Our starting design was an 83-residue helical minibinder, modelled against a DUF1257 domain-containing protein from Microcystis.

The target's sequence: MQNKRGGGGHFSVLTTKITDTEILVKSLQDLGIIVKREADVRGGSNGQRVRADIVAVLEGDYDLGWSRNGEGTFDLIVVFWGVAKKHNSTELINSINAKYAVNKTLKEIKERGLN

The binder's starting sequence: MSEEQKEAVRKAVEKAKEEVKEKLSSYPPSMSGDIEAILEENSRKLDELEASAENYSDDEVEDKIDFLMGDALKAAFLKQQQQ

Here is the predicted structure of the unmutated complex.
């Protein structure tokens, strides 16, 4: 996992196993999270933002972002301490990943049943 | 660096250690060894920053403390993903 720090905030960029854009969006929406596409990820009080393909708009001044990488998965973009100010960052990220896994499994079952 | 500035940095470092410990307290007991190691390394880095704080502006120290708190949270998250 390659860490990248841009100017403004301390963004971490972490490779994930997420591959399906629409399942990711559905999973965020199932959790009641506002989703933006092709938007800035808010990263702190200095107003600097990084763009991402999918953005989870969170309470507070910090968002989560996902951007597709060259390997066909999404990288997670996050300022861990920033998100931690209003959320349990680990529980939130784990909840998103769990919802994604359930939704992906349901889609795969449906697709296999149609074959 | 004034004695007031030194005390402010000391207090900020102590608060950062407490906040990181609190944020990492929700990890399962099976990870307690990993969490302890992360907290020890984080505390060492914060102490090192405090010891070198006169080399930085107040804003730089605050930024470095924020980075170190985030670094500990990231390390714990990544460790959990390996389980």
């Amino acid at each position: 996992m390659q860490n990248k720090r841009g100017g403004g905030g301390h963004f971490s960029v972490l490779t994930t196993k997420i591959t399906d854009t629409e399942i990711l969006v559905k999973s965020l929406q199932d959790l009641g999270i506002i989703v933006k596409r092709e938007a800035d990820v808010r990263g702190g009080s200095n107003g600097q933002r990084v763009r991402a393909d999918i953005v989870a708009v969170l309470e507070g001044d910090y968002d989560l972002g996902w951007s597709r990488n060259g390997e066909g998965t999404f990288d997670l973009i996050v300022v861990f301490w920033g998100v931690a100010k209003k959320h349990n960052s680990t529980e939130l990220i784990n909840s998103i990943n769990a919802k994604y896994a359930v939704n992906k499994t349901l889609k795969e079952i449906k697709e296999r049943g149609l074959n | 660096m004034s004695e007031e500035q030194k005390e402010a940095v000391r207090k900020a470092v102590e608060k950062a250690k407490e906040e990181v410990k609190e944020k990492l307290s929700s990890y399962p007991p099976s990870m307690s060894g990993d969490i302890e190691a992360i907290l020890e390394e984080n505390s060492r880095k914060l102490d090192e920053l405090e010891a070198s704080a006169e080399n930085y502006s107040d804003d730089e120290v605050e930024d470095k403390i924020d980075f170190l708190m985030g670094d500990a949270l990231k390390a714990a998250f990544l460790k959990q993903q390996q389980q």

Every structure and every change in binding here came from a computational prediction, and none was measured.

The binder met the target mainly through its third helix. There, Leu73, Lys74, Phe77 and Leu78 covered a largely hydrophobic patch around the target's Leu14, Phe80, Trp81 and Ile93. At one end, binder Gln80 and Gln81 hydrogen-bonded to target Asn94. At the other, binder Asp63 and Phe67 met target His10, in a glycine-rich loop. The binder's Glu19, Lys23 and Met69 also gathered around target Trp81, while its Tyr27 reached from a loop to target Thr90.

## Variant 1: p.Glu19Arg

The first substitution, p.Glu19Arg in the binder's first helix, was predicted to strengthen binding. Both glutamate and arginine lay against target Trp81, so the partner stayed the same. A long, positively charged side chain may simply suit the electron-rich indole ring better than a carboxylate does. Arg19 was carried forward.

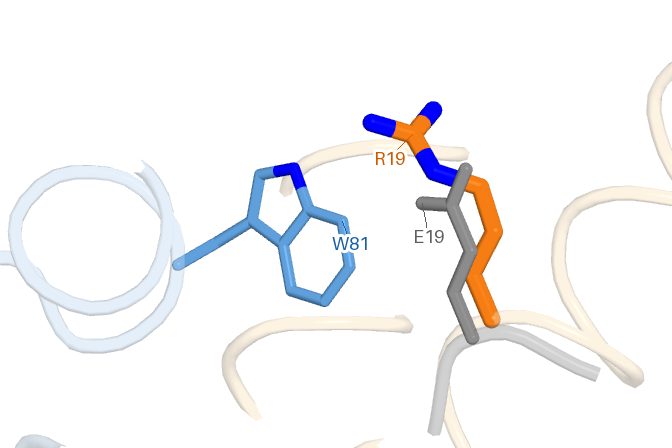
Binder substitution p.Glu19Arg beside target Trp81, with the old side chain in gray, the new one in orange and the target in blue. In every panel, a dashed line is a polar contact in that particular model; some don't hold up in repeat predictions, and the text doesn't count them.

## Variant 2: p.Phe67Asp

With p.Phe67Asp added in the third helix, the design ranked higher again. Phenylalanine had only rested against target His10, whereas aspartate kept that contact and hydrogen-bonded to the histidine's backbone. Binder Asp63 gave up its bonds to that histidine, binder Asp71 formed one, and binder Asp66 settled against target Gly7. This loop, with its accessible backbone, seemed to favor a small hydrogen-bond acceptor over a ring. Asp67 joined Arg19 in the best design so far.

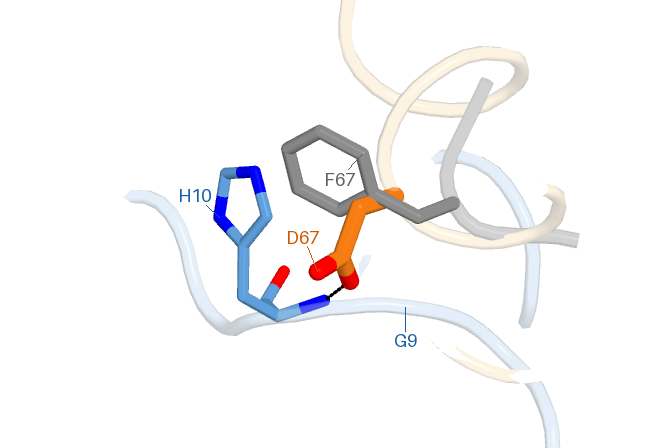
Binder substitution p.Phe67Asp, with target Gly9 and His10.

## Variant 3: p.Asp63Asn

One helical turn away, p.Asp63Asn was predicted to be tolerated, with no real gain or loss. At this stage the aspartate only grazed target Lys4, and asparagine found no lasting partner. Removing the charge probably mattered little because the side chain was so lightly engaged. Asp63 stayed.

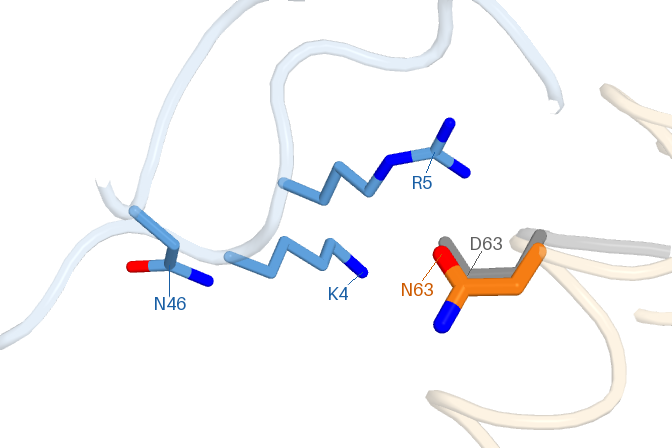
Target Lys4, Arg5 and Asn46 around the binder's p.Asp63Asn.

## Variant 4: p.Met69Lys

The third-helix substitution p.Met69Lys made the design more likely to bind, by the model. Lysine leaned on target Trp81 just as methionine had. Its hydrocarbon stem can preserve packing while its tip brings a positive charge near the ring, a plausible benefit, though the unchanged contact did not establish it. The best design so far now carried Arg19, Asp67 and Lys69.

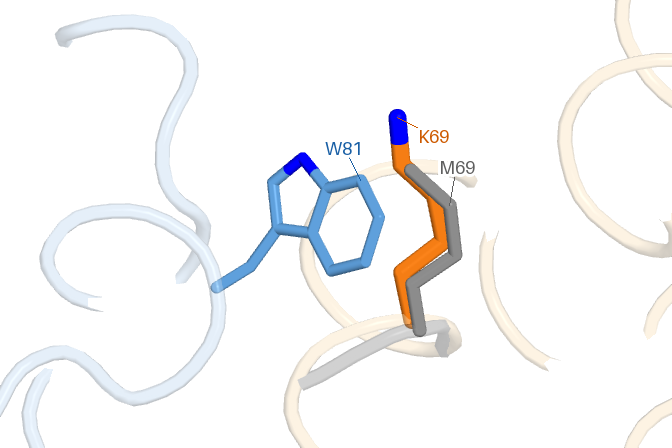
The binder's p.Met69Lys next to target Trp81.

## Variant 5: p.Arg19Met

Back in the first helix, p.Arg19Met left predicted binding about where it was. Methionine took over arginine's contact with target Trp81. That refined our reading of position 19: since a neutral chain did as well, the earlier gain may have owed more to losing glutamate's negative charge than to adding a positive one. Arg19 was retained.

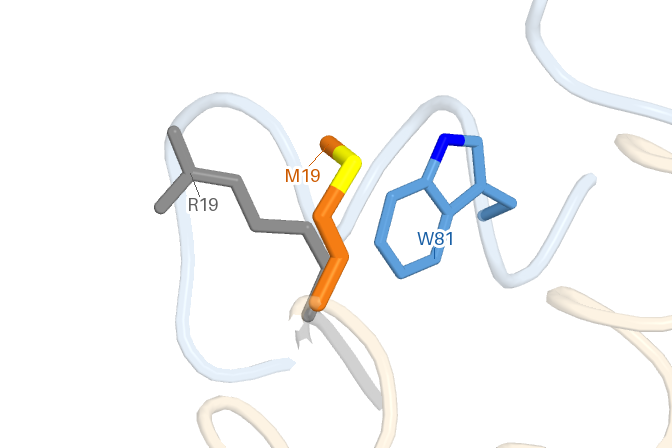
Target Trp81 and the binder's p.Arg19Met.

## Variant 6: p.Asp63Tyr

In the third helix, p.Asp63Tyr was predicted to weaken binding. In the model of the best design so far, binder Asp63 and Asp67 by now both formed salt bridges with target Arg5. Tyrosine instead lay against target Gly9 and bonded to the backbone of target His10. Both salt bridges disappeared, as did the bond from binder Asp71 to that histidine. Binder Asp66 picked up contacts with target Gly8 and Trp81, but these apparently could not make up for the lost charge pairing. The substitution was dropped.

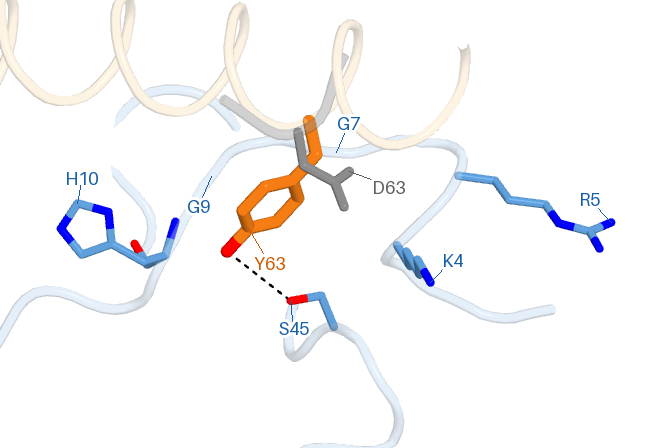
Binder substitution p.Asp63Tyr among target residues including Arg5, Gly9 and His10.

## Variant 7: p.Ala51Lys

The variant carrying p.Ala51Lys, in the second helix, ranked level with the best design so far. Neither alanine nor lysine made any persistent contact with the target, which probably explains why the extra length and charge went unnoticed. Ala51 remained.

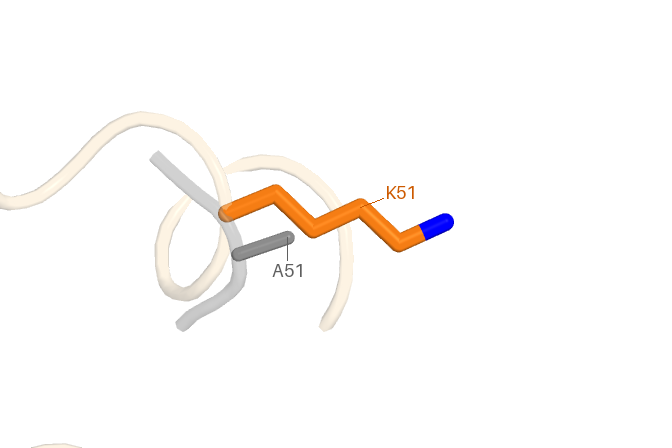
The binder's p.Ala51Lys, with no target residue near enough to draw.

## Variant 8: p.Asp67Met

The substitution p.Asp67Met was predicted to be severely damaging. Methionine still touched target His10, but could reproduce neither aspartate's bond to its backbone nor the salt bridge to target Arg5. Binder Asp63 also left that arginine for the histidine, and binder Asp66 came away from target Gly7, although binder Lys74 gained a bond to target Asn3. As with the original phenylalanine, hydrophobic contact alone seemed a poor match for this loop. Asp67 was kept.

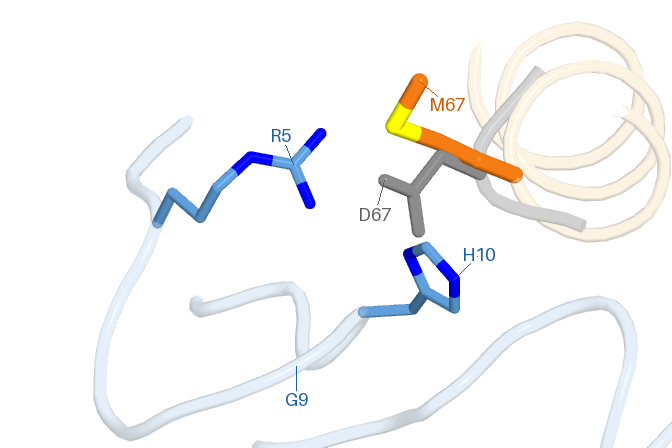
Target Arg5, Gly9 and His10 beside the binder's p.Asp67Met.

## Variant 9: p.Asp66Asn

Next door, p.Asp66Asn left the design about as likely to bind, by the model. Asparagine, nearly the same shape as aspartate, stayed against target Gly7 and added a hydrogen bond to its backbone. The charge here therefore looked dispensable, and the extra bond brought no clear benefit. The substitution was not carried forward.

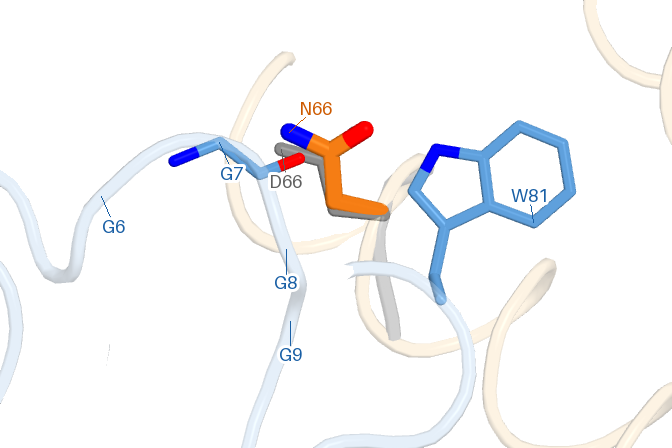
Binder substitution p.Asp66Asn, with target Gly6 through Gly9 and Trp81.

## Variant 10: p.Lys74Phe

Farther along the third helix, p.Lys74Phe ranked far lower than the best design so far. Lysine had lain across target Ser12 and Phe80, but phenylalanine held no stable contact. The whole binder shifted, separating its Tyr27 from target Thr90 and its Asp63 from target Arg5. A rigid ring may have been unable to follow the path of a slender, flexible lysine, even with an aromatic partner nearby. Lys74 stayed.

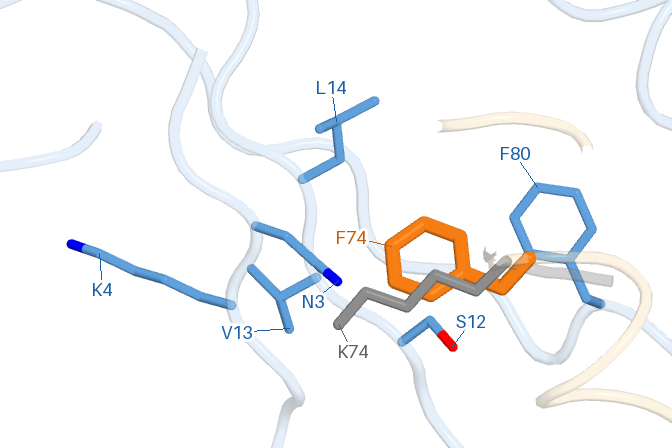
The binder's p.Lys74Phe, with target residues including Ser12, Leu14 and Phe80.

## Variant 11: p.Ser26Ala

In the loop after the first helix, p.Ser26Ala was predicted to be neutral. Serine and alanine each just brushed target Asn88, suggesting that the hydroxyl contributed little at this edge of the interface. The design kept Ser26.

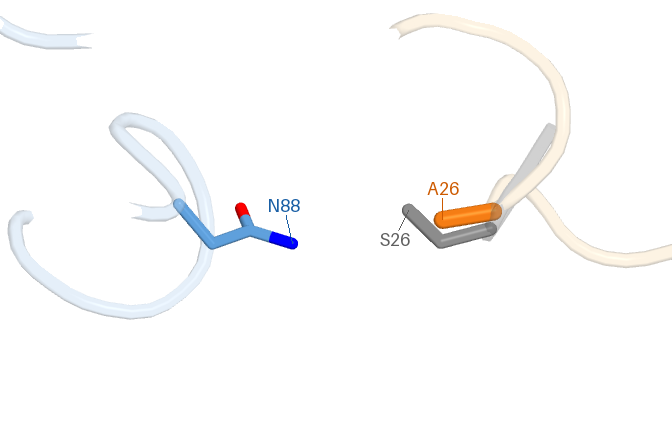
Binder substitution p.Ser26Ala near target Asn88.

## Variant 12: p.Phe77Asn

The third-helix substitution p.Phe77Asn made the design far less likely to bind, by the model. Phenylalanine had nestled among target Leu14, Phe80, Thr90 and Ile93, spanning strand and helical parts of the site. With asparagine, the model could not place the binder reliably, so there were no new contacts to interpret. A small polar amide presumably could not fill the hydrophobic space that the ring had occupied. Phe77 was retained.

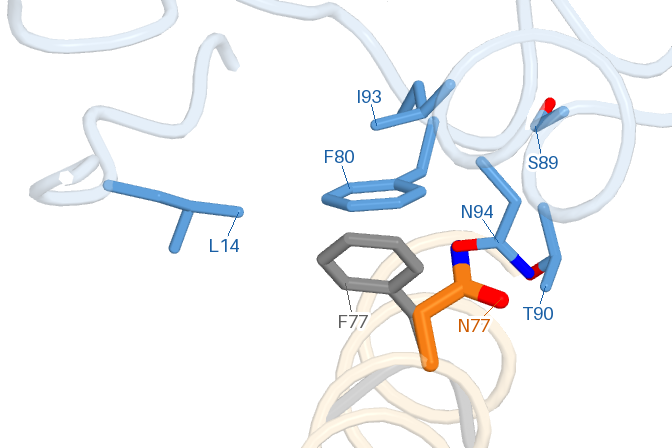
The binder's p.Phe77Asn laid onto the earlier design's pose, with target residues including Leu14, Phe80, Thr90 and Ile93.

## Variant 13: p.Asp67Thr

Another substitution at position 67, p.Asp67Thr, was predicted to weaken binding. Threonine remained against target His10 but lacked the backbone bond and the salt bridge to target Arg5. Binder Asp63 and Asp71 also lost their respective links to that arginine and histidine, while binder Asp66 gained a contact with target Gly8. Being small and polar was apparently not enough. Taken with phenylalanine and methionine, this pointed to the carboxylate itself, and Asp67 stayed.

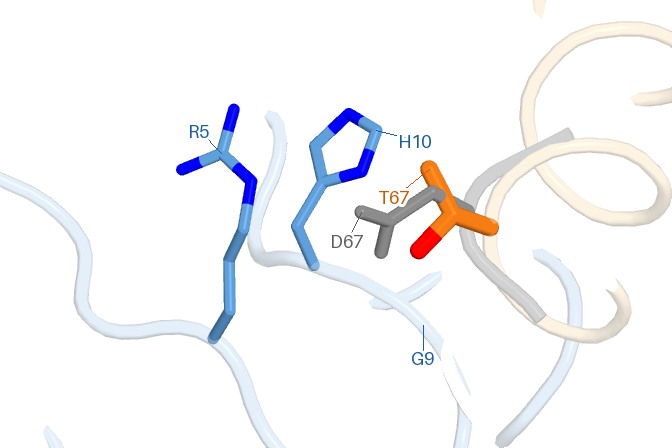
Binder substitution p.Asp67Thr alongside target Arg5, Gly9 and His10.

## Variant 14: p.Asp66Glu

Lengthening a side chain by one carbon, p.Asp66Glu ranked lower. Aspartate had sat against target Gly7, whereas glutamate reached out to form a salt bridge with target Lys85. Binder Asp67 gained a bond to target His10, but binder Asp71 lost its own, and binder Asp63 lost its salt bridge to target Arg5. Since asparagine had been tolerated, length seemed to matter more than charge here, perhaps because a short residue left the neighboring network intact. Glutamate was not adopted.

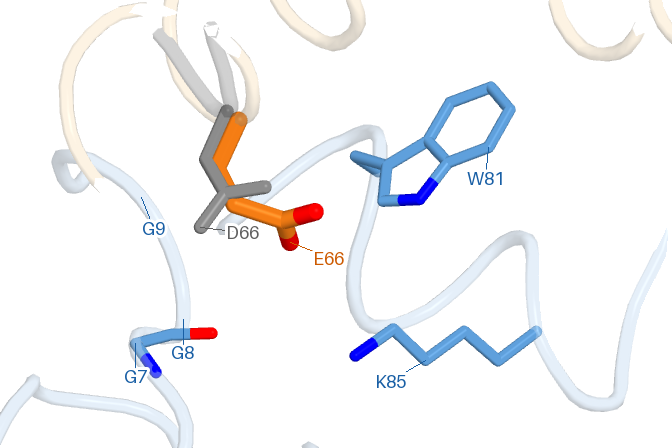
The binder's p.Asp66Glu, with target Gly7 through Gly9, Trp81 and Lys85.

## Variant 15: p.Lys74Tyr

Binding was predicted to weaken sharply with p.Lys74Tyr. Tyrosine kept lysine's contacts with target Ser12 and Phe80 and even added target Leu14, yet binder Asp63 parted from target Arg5. The local contacts did not explain so large a drop. Both aromatic substitutions at position 74 cost that distant salt bridge, however, so bulk here may alter how the helix sits. Lys74 was kept.

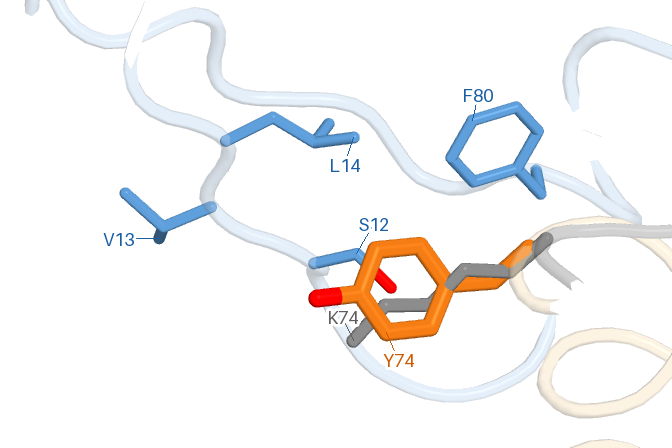
Target Ser12, Val13, Leu14 and Phe80 around the binder's p.Lys74Tyr.

## Variant 16: p.Leu73Gln

At the adjacent position, p.Leu73Gln was predicted to be highly damaging. Leucine had pressed against the rings of target Phe80 and Trp81, and with glutamine the model reached no trustworthy arrangement of the complex. The two side chains are broadly similar in size, so the likely problem was a polar amide in the middle of a hydrophobic contact. Leu73 remained.

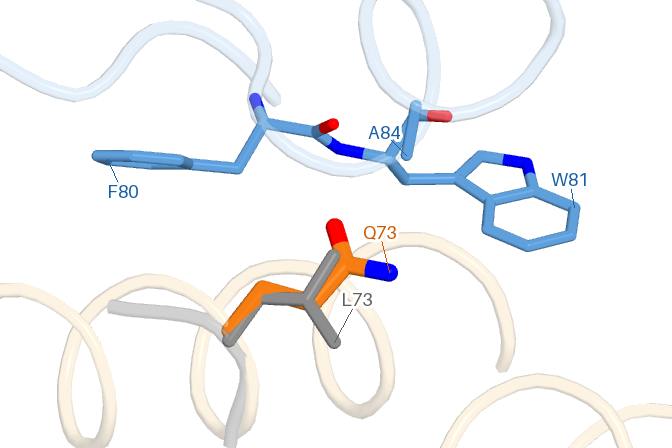
The binder's p.Leu73Gln, with target Phe80, Trp81 and Ala84.

## Variant 17: p.Gln80Asn

Near the end of the third helix, p.Gln80Asn was predicted to be tolerated, without improvement. The shorter amide still touched target Thr90 and hydrogen-bonded to target Asn94, so either length seemed to serve. Elsewhere, binder Asp59 gained a contact with target Lys4. The design kept Gln80.

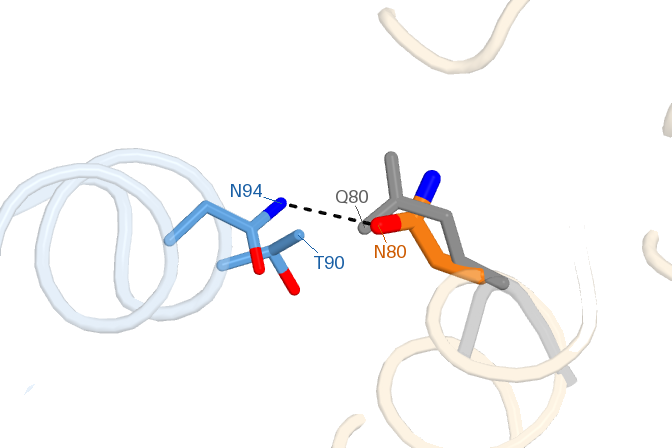
Binder substitution p.Gln80Asn beside target Thr90 and Asn94.

## Variant 18: p.Arg19Phe

In the first helix, p.Arg19Phe made the design less likely to bind, by the model. Phenylalanine preserved the contact with target Trp81 and also reached target Ala84, while binder Asp66 gained a contact with the tryptophan and binder Asp67 a bond to target His10. But binder Lys23 came off the tryptophan, and binder Asp63 lost target Arg5. The ring may have crowded a site where flexible arginine and methionine both fitted. Arg19 stayed.

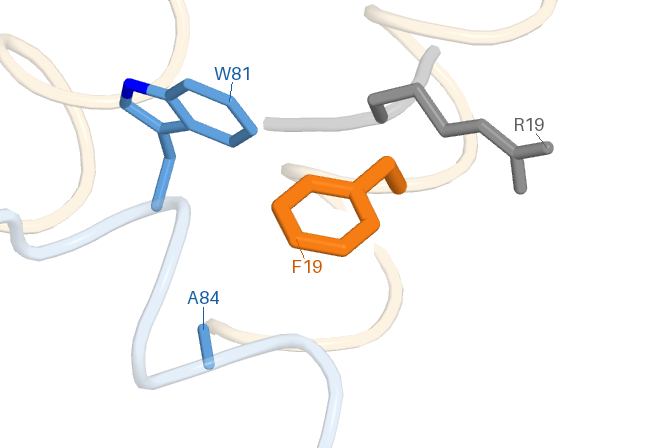
Target Trp81 and Ala84 with the binder's p.Arg19Phe.

## The resulting design

The best design overall combined p.Glu19Arg, p.Phe67Asp and p.Met69Lys. It ranked far higher than the starting design, and its interface was predicted with confidence.

Its sequence: MSEEQKEAVRKAVEKAKERVKEKLSSYPPSMSGDIEAILEENSRKLDELEASAENYSDDEVEDKIDDLKGDALKAAFLKQQQQ

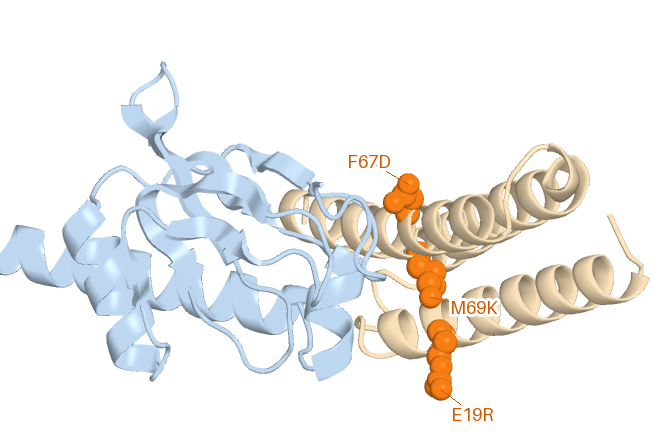
The whole final complex, with the target in pale blue, the binder in pale orange and the side chains that differ from the start as orange spheres.

So what did this target want from a binder? At the center, the predictions favored hydrophobic side chains: binder Leu73 against target Phe80 and Trp81, and binder Phe77 among target Leu14, Phe80, Thr90 and Ile93. Around them, they favored long, flexible chains, with arginine or methionine at binder position 19 and lysine at 69 beside target Trp81, and lysine at binder position 74 across target Ser12 and Phe80.

At the target's glycine-rich loop, they favored short polar residues, above all binder Asp67, which engaged target Arg5 and His10 with support from binder Asp63 and Asp71. Aspartate or asparagine served at binder position 66, and either amide served at 80, at the opposite end of the interface. Binder Lys23, Tyr27 and Gln81 supplied further hydrogen bonds, but were never varied.

The predictions argued against polar amides at binder positions 73 and 77, aromatic rings at 19, 63, 67 and 74, glutamate at 19 and 66, and giving up the carboxylate at 67. Across these variants, they generally favored keeping the network around target Arg5 and His10 intact over adding a new contact at its expense.